Side-chain replacements in a minibinder for a DUF2344 domain-containing protein

The target was a bacterial DUF2344 domain-containing protein, possibly a single domain of it. Its site comprised an exposed strand edge, a neighboring helix and nearby loops. All structures and binding effects described here were computed, and none was tested experimentally.

Target sequence: MSEARQRIRARFCKGERVRHISHLDVLRYWERAIRRAELPLLYSQGFTPHPKITFAAPLPLGFIGEGEIVEVLLEERVSLERFAADLKSQTTADLELCEVGEVSLGLPALPTLLRWADYRIGLGGITPEDASEAAKAFLATEQFPWRQERDGKKAREYDLRSGVASLRVEANQGGVVIEARLSCGQELTVRPEQLVAALFLKANVDRYVRTGLVLEEPSAALGAWRSRGQYE

Starting binder sequence: DEARARQAAQLRRFLRGLRRYGFSFDERKIRLIRNDDREVVFAFDASRRNRSARDGRARQRIRIILTLDARTGRILAVDLAIQ

Predicted complex (target, then binder):
């Protein structure tokens, strides 16, 4: 009989060379790496067992990820040092393991803890001056109504403006880089494509990078979590 | 001298843009937080009246960091953080 004995939370990167692999491919990659490392991955019970691997949020196809978060349930306890070392030996730089920590088994489900996502957006064919004017105009609005179509469901309406915590416009060769902290949670998720559309920019998007995910965790239930690759 | 004039001209243009969109700020509180041969960096707060606030007097505030090329005065970066 298998049951969870340990909940490990890890941060990983999805590199440029593999930016076009799907979320399912990333999940299968981690499952295979964990199995090759001979780590005691927990599987669901039933006719079609699936690995107990949970992501904070799926990374969209075509995106680079620099601070993605995944949790793994193990059926036996493993030291964080062994987990990190053995798993790293089975991974490539394209999906690099960045840090590993243990969290309480009783902590709420990982996706429910997500609050913000940080993005870096490469845009060509626009000057920093024009991009900064667009940013000022957007921030001067009090609300930005957004209607999101849903497959076979009533369209969702929400305020895009309320989901933007900060913007940075930085000069780059032939254009700009926009950095933004966007709401990323159960009640409101703002995608970077929506931000680009809301700025009315006539610029080519070269790439989307999710640079980090910010969790809002209950302090009483949280174990020692380290964000910078510290291992136990 | 000439570089400082270009820097000042760009800062004035940026501030006029803020005023055009209804932001208020105190020019005396604009801080020069970096000034070297590559970059000149200004930091300050700006605000707008938030008409959706219940009391009608609440202001939305943003922290602004403006980074200019020290020689040309061109914008290198603009940080806009909602307070």
């Amino acid at each position: 009989m298998s049951e969870a004995r340990q909940r490990i939370r890890a941060r990983f990167c999805k590199g440029e060379r593999v930016r076009h692999i799907s979320h399912l491919d990333v999940l299968r990659y981690w499952e295979r790496a964990i199995r090759r490392a001979e780590l005691p991955l927990l599987y669901s019970q039933g006719f079609t067992p699936h690995p107990k691997i949970t992501f904070a949020a799926p990374l969209p196809l075509g995106f680079i990820g620099e601070g993605e978060i995944v949790e793994v349930l193990l059926e036996e306890r493993v030291s964080l040092e062994r987990f990190a070392a053995d798993l790293k030996s089975q991974t490539t730089a394209d999906l690099e393991l960045c840090e590993v920590g243990e969290v309480s088994l009783g902590l709420p489900a990982l996706p429910t803890l997500l609050r913000w996502a940080d993005y870096r957006i490469g845009l060509g064919g626009i000057t920093p001056e024009d991009a900064s004017e667009a940013a000022k105009a957007f921030l001067a609005t009090e609300q930005f109504p957004w209607r999101q179509e849903r497959d076979g469901k009533k369209a969702r309406e929400y305020d895009l403006r309320s989901g933007v915590a900060s913007l940075r416009v930085e000069a780059n060769q032939g254009g700009v880089v926009i950095e933004a902290r966007l709401s990323c949670g159960q009640e409101l998720t703002v995608r970077p494509e929506q931000l680009v559309a809301a700025l009315f920019l006539k610029a080519n998007v070269d790439r989307y990078v999710r640079t980090g995910l910010v969790l809002e965790e209950p302090s009483a239930a949280l174990g020692a979590w380290r964000s910078r690759g510290q291992y136990e | 001298d000439e570089a400082r004039a270009r820097q000042a001209a760009q800062l004035r243009r940026f501030l006029r843009g803020l005023r055009r969109y209804g932001f208020s700020f105190d020019e005396r509180k604009i801080r020069l937080i970096r000034n070297d041969d590559r970059e000149v960096v200004f930091a300050f707060d700006a605000s707008r009246r938030n008409r959706s606030a219940r009391d009608g007097r609440a202001r939305q505030r943003i922290r602004i960091i403006l980074t200019l090329d020290a020689r040309t005065g061109r914008i290198l970066a603009v940080d806009l953080a909602i307070q």

Residues numbered up to 83 below are the binder's, and all higher numbers are the target's. The binder's fourth strand paired with target strand A165–A171 through backbone hydrogen bonds from L76, V78, L80 and I82. Its first helix lay against target helix S132–A140, and a loop reached target E142. Each candidate was compared with the parent, the best design at that point.

The first candidate combined Q60R, A77P and A81K. Q60 had grazed target R161, and both fourth-strand alanines had lightly touched the target strand. Predicted affinity was much lower, and no reliable complex emerged. Proline may have distorted the pairing strand, and arginine may have repelled R161.

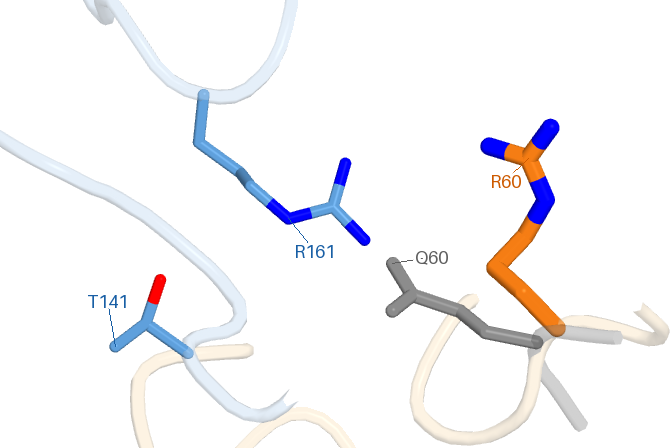
Q60R overlaid on the parent's pose near target T141 and R161, with the old side chain gray, the new one orange and target residues blue. Throughout, dashed lines are the polar contacts of just the one model drawn; some don't hold up in repeat predictions, and the text doesn't count them.

Y21V, N50R and R54K came next. Helical Y21 had packed against target K136, A137 and A140, loop residue N50 had brushed E142, and R54 had no stable contact. Predicted affinity was essentially unchanged. Valine still covered both alanines while L80 picked up K136, suggesting that the aromatic ring was dispensable.

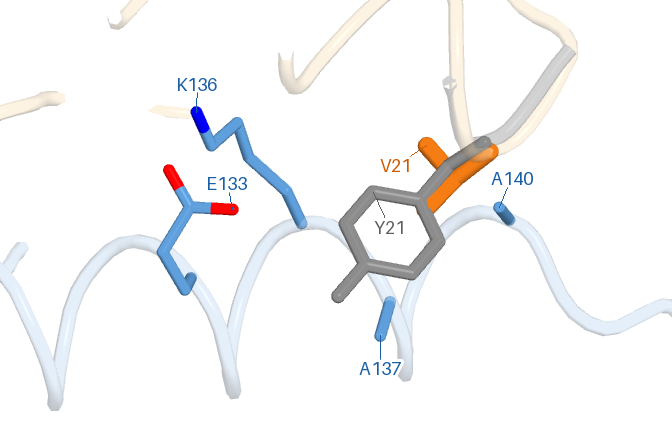
Y21V beside target E133, K136, A137 and A140.

G17K, R51M and S52N altered a helical glycine close to target E133 and K136, and two loop residues whose backbones bonded to E142. The candidate came out far behind in the prediction, without a dependable pose. Lysine may have crowded the helices, or the loop may have changed shape.

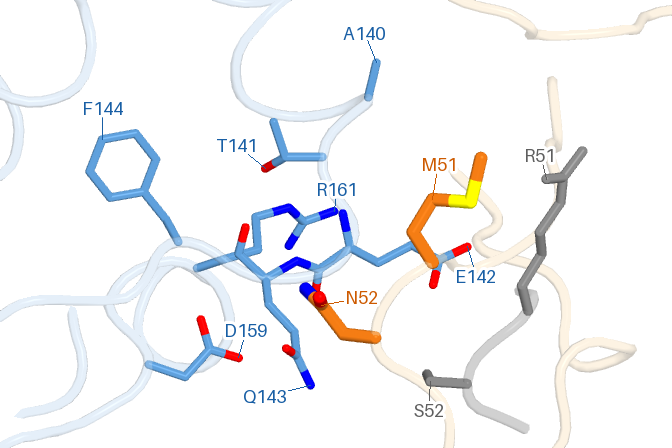
R51M and S52N overlaid on the parent's pose around target E142.

F23Y, L80Y and I82N replaced residues that all rested on target L139, with loop residue F23 also covering A140, L80 covering A135 and I82 covering A165. The set was predicted to weaken binding greatly. No convincing complex formed, perhaps because so many polar groups arrived together at a hydrophobic patch.

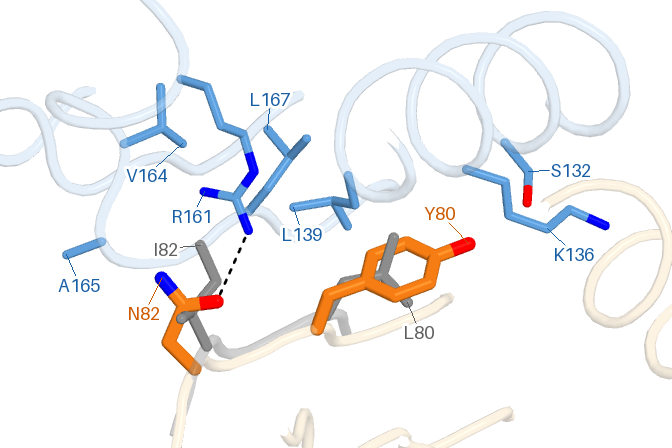
L80Y and I82N near target L139, R161 and A165.

In R48K, I75E and V78A, the original arginine had packed on target A140 and bonded to its backbone, loop residue I75 had contacted P128 and E129, and V78 had leaned on S132. Predicted affinity was lower. K48 kept the hydrogen bond and E75 made one to S132, but all three positions lost their packing, a plausible cause.

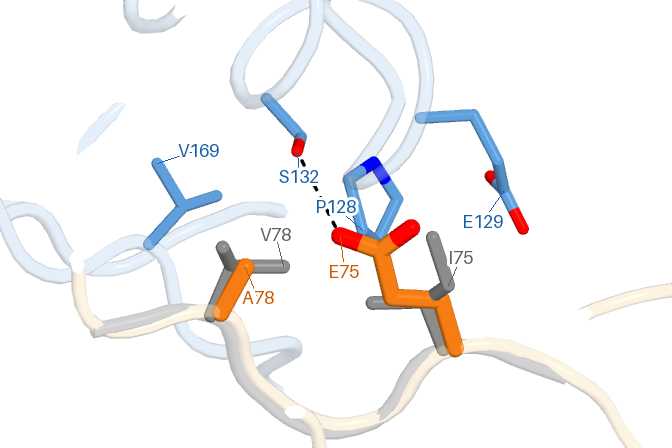
I75E and V78A near target P128, E129, S132 and V169.

Y21M, L80A and A81V changed the tyrosine on the target helix, the leucine against A135 and L139, and an alanine skimming A165 and S166. This candidate fell far behind in the prediction and could not be placed reliably. Shortening L80 probably left a cavity, though its effect was not isolated.

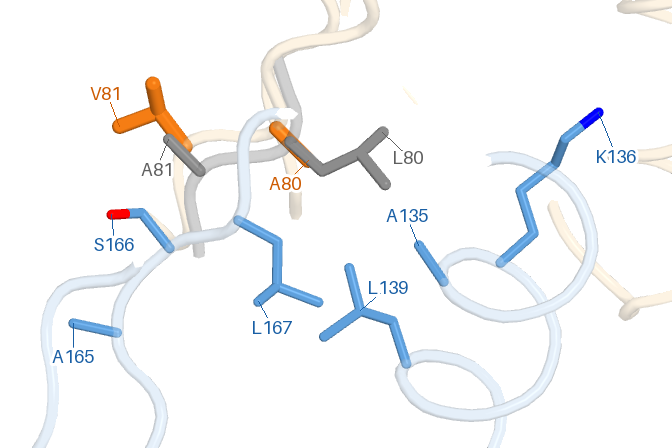
L80A and A81V overlaid on the parent's pose near target A135, L139 and S166.

Q60I, I75E and I82N involved the third-strand glutamine near target R161, the isoleucine on P128 and E129, and the isoleucine on L139 and A165. Predicted affinity was much higher, and all three replacements entered the parent. I60 packed on E142, and E75 bonded to S132. N82 kept the strand pairing and added hydrogen bonds to R161 and the V164 backbone, suggesting that an amide suited this polar end of the site. I75E and I82N had each appeared in losing candidates, so the gain could be credited only to the combination.

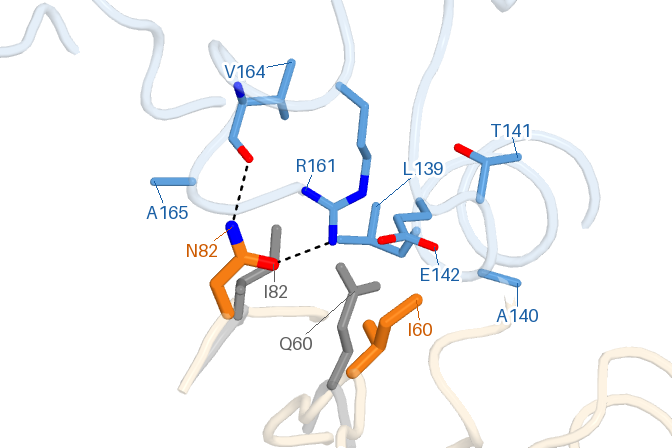
I82N and Q60I among target E142, R161, V164 and A165.

N50R, D79E and L80F followed. N50 now packed on target E142, D79 formed a salt bridge with R168, and L80 contacted A135, K136 and L139. The prediction placed the candidate about level with the parent. R50 stayed on E142, and E79 lay against R168 without the salt bridge. F80 preserved the leucine's contacts, so the patch apparently accepted a larger nonpolar group.

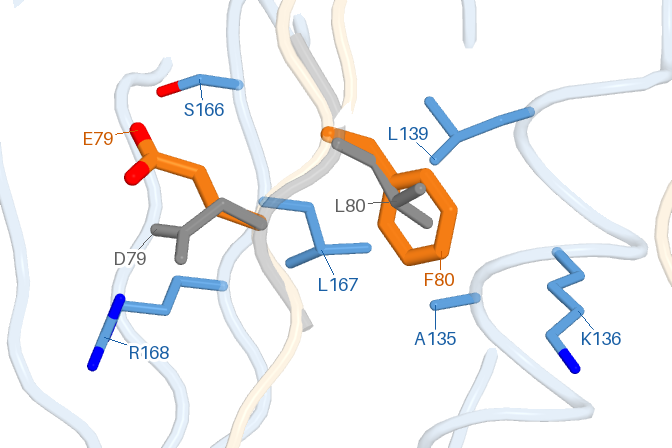
L80F and D79E near target A135, K136, L139 and R168.

R51K, I60T and D79E altered two residues touching target E142, R51 only faintly, and the aspartate paired with R168. Predicted affinity hardly moved. T60 left E142 and E79 lacked the salt bridge, while the K51 backbone bonded to E142, possibly compensating.

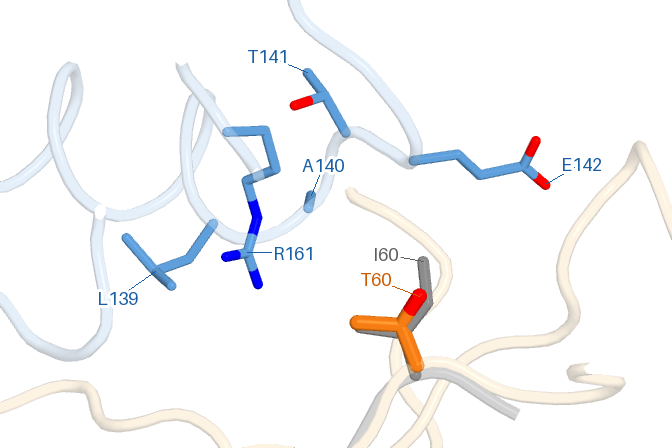
I60T near target L139, E142 and R161.

A77F, V78A and D79N changed consecutive strand residues that had packed on target E170, paired with V169 and bridged to R168, respectively. They were predicted to weaken binding sharply, leaving no credible pose. Lost charge and altered side-chain sizes may together have unsettled the pairing.

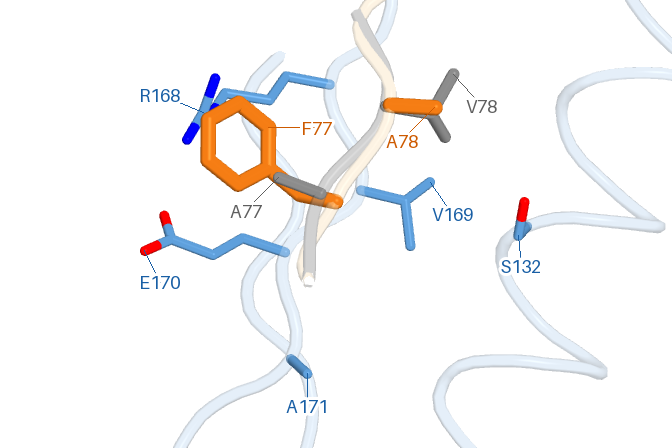
V78A and A77F overlaid on the parent's pose along target R168–A171.

A77F, V78Y and L80S replaced the alanine on target E170, the valine opposite V169 and the leucine on A135, K136 and L139. Predicted affinity was far lower, and the binder's position was uncertain. Serine could hardly have filled the leucine's place, and the aromatic rings may have crowded the strand.

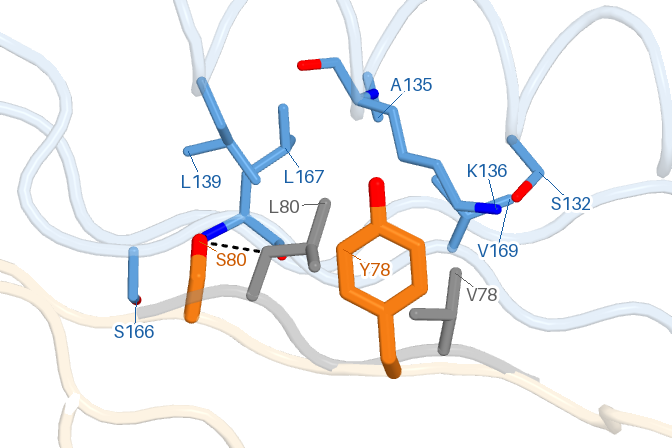
L80S and V78Y near target S132, A135, L139 and V169.

L18V, I62T and V78A shortened helical L18, marginally touching target K136, third-strand I62, marginally touching L139, and V78, paired with V169. The candidate came out far behind in the prediction, with no trustworthy complex. Such slight side-chain contacts did not explain this, although the binder's own core may have suffered.

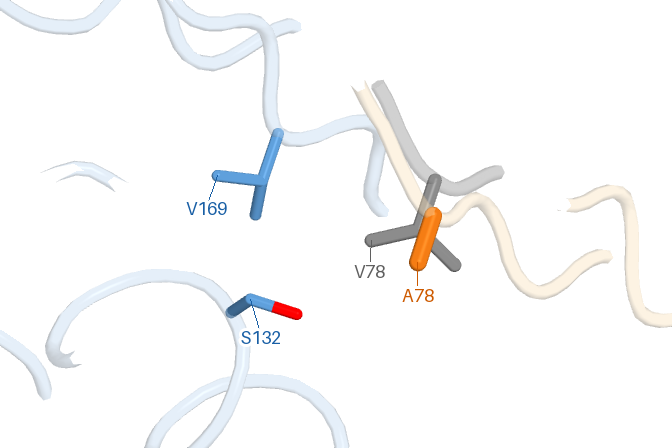
V78A overlaid on the parent's pose beside target S132 and V169.

Y21V, N50R and D79E were then combined. Y21 had bonded to target E133 and packed along that helix, N50 had rested on E142, and D79 had bridged to R168. The candidate came out ahead in the prediction and became the parent. V21 covered K136, A137 and A140, R50 packed on E142, and E79 on R168. L18 gained packing on K136 and F23 on L139, so the smaller valine may have let the surfaces settle closer. Each replacement had earlier appeared in neutral candidates, however, and none could take sole credit.

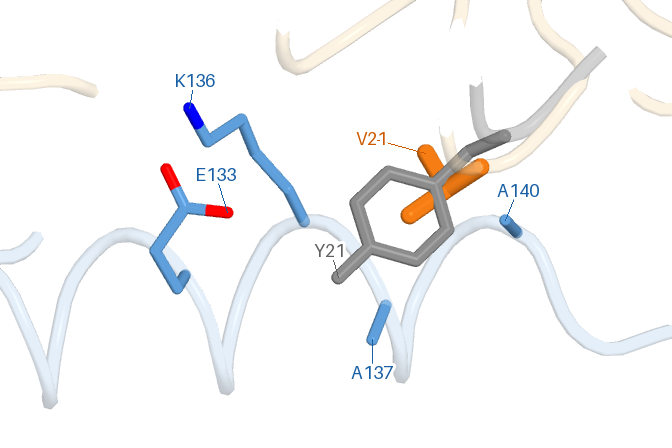
Y21V against target E133, K136, A137 and A140.

L76W, E79I and N82F affected the leucine paired with target A171, the glutamate on R168 and the asparagine bonded to R161, V164 and A165. Predicted affinity was much lower. The binder moved to another surface, with W76 on A221 and F82 against A84, K88, L97 and C98. Losing the polar contacts while adding hydrophobic bulk may have favored this relocation.

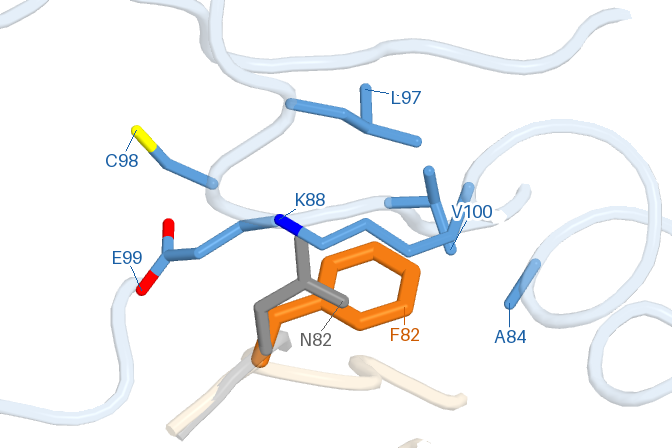
N82F near target A84, K88, L97 and C98, with the parent overlaid on the candidate's pose.

F23L, R50H and R74V were all in loops, where F23 had covered target L139 and A140, R50 had packed on E142 and R74 had grazed A171. Predicted affinity stayed about the same. L23 kept only A140 and V74 made no lasting contact, but a hydrogen bond from H50 to E142 may have offset the losses.

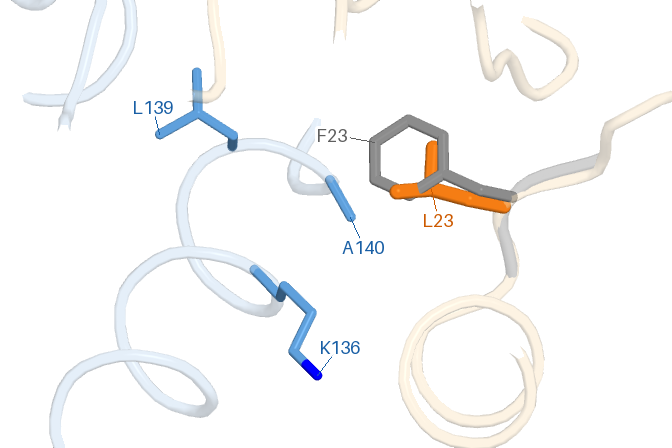
F23L near target K136, L139 and A140.

F23I, V78Q and L80M changed the phenylalanine on target L139 and A140, the valine paired with V169 and the leucine against the target helix. Together they were predicted to weaken binding markedly. Q78 bonded to S132, M80 kept the leucine's contacts and E79 bridged to R168, but I23 lost L139 and V21 lost A137. The contacts did not fully explain so large a drop.

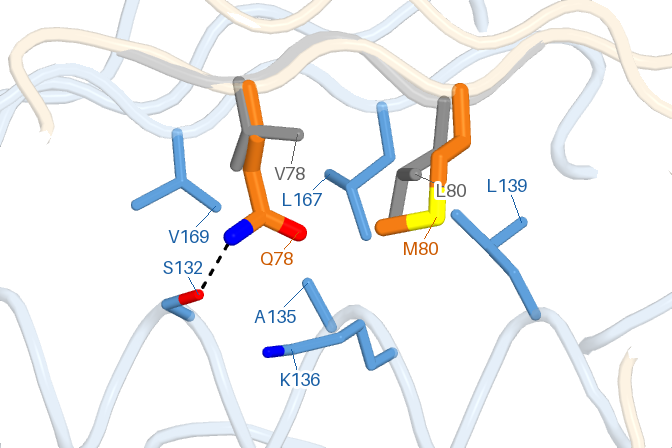
L80M and V78Q near target S132, A135, L139 and V169.

F23I, E75D and A81I replaced the same phenylalanine, the glutamate bonded to target S132 and the alanine on S166. Predicted affinity was far lower. I81 stayed on S166, but the shorter D75 lost its hydrogen bond, and I23 and V21 again lost L139 and A137. Since L23 had given up L139 in a neutral candidate, isoleucine's branching may have mattered more than that contact, though it was never tested alone.

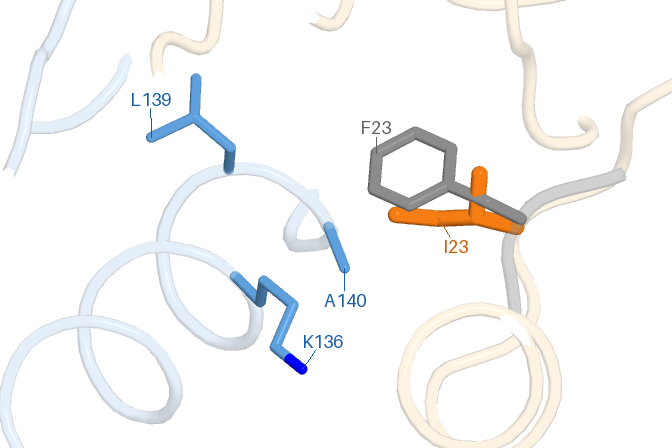
F23I beside target K136, L139 and A140.

The best design carried Y21V, N50R, Q60I, I75E, D79E and I82N. Its modeled interface was confident, and its predicted affinity was much higher than that of the starting binder.

Final binder sequence: DEARARQAAQLRRFLRGLRRVGFSFDERKIRLIRNDDREVVFAFDASRRRRSARDGRARIRIRIILTLDARTGRELAVELANQ

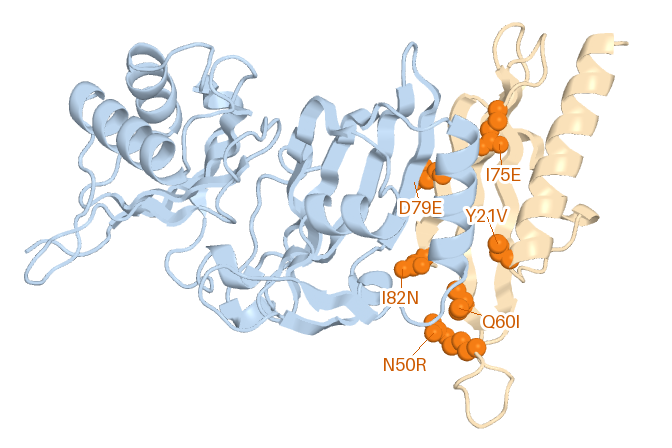
The final complex, with the target pale blue, the binder pale orange and side chains differing from the start as orange spheres.

Overall, the predictions favored a binder strand paired with target A165–A171 through positions 76, 78, 80 and 82, flanked by nonpolar cover for the target helix. That meant valine at 78, leucine or phenylalanine at 80, valine at 21, and phenylalanine or leucine at 23. At the margins they favored glutamate at 75 for S132, asparagine at 82 for R161 and V164, an acidic residue at 79 beside R168, and isoleucine at 60 with loop 50–52 against E142. Binder R20 and R48 held target E133 and A140 in both the starting and final models. Although inferred from grouped replacements, the changes to avoid were replacing V78, placing small or polar residues at 80, enlarging A77 or A81, introducing isoleucine at 23, and loading the pairing strand with aromatic rings.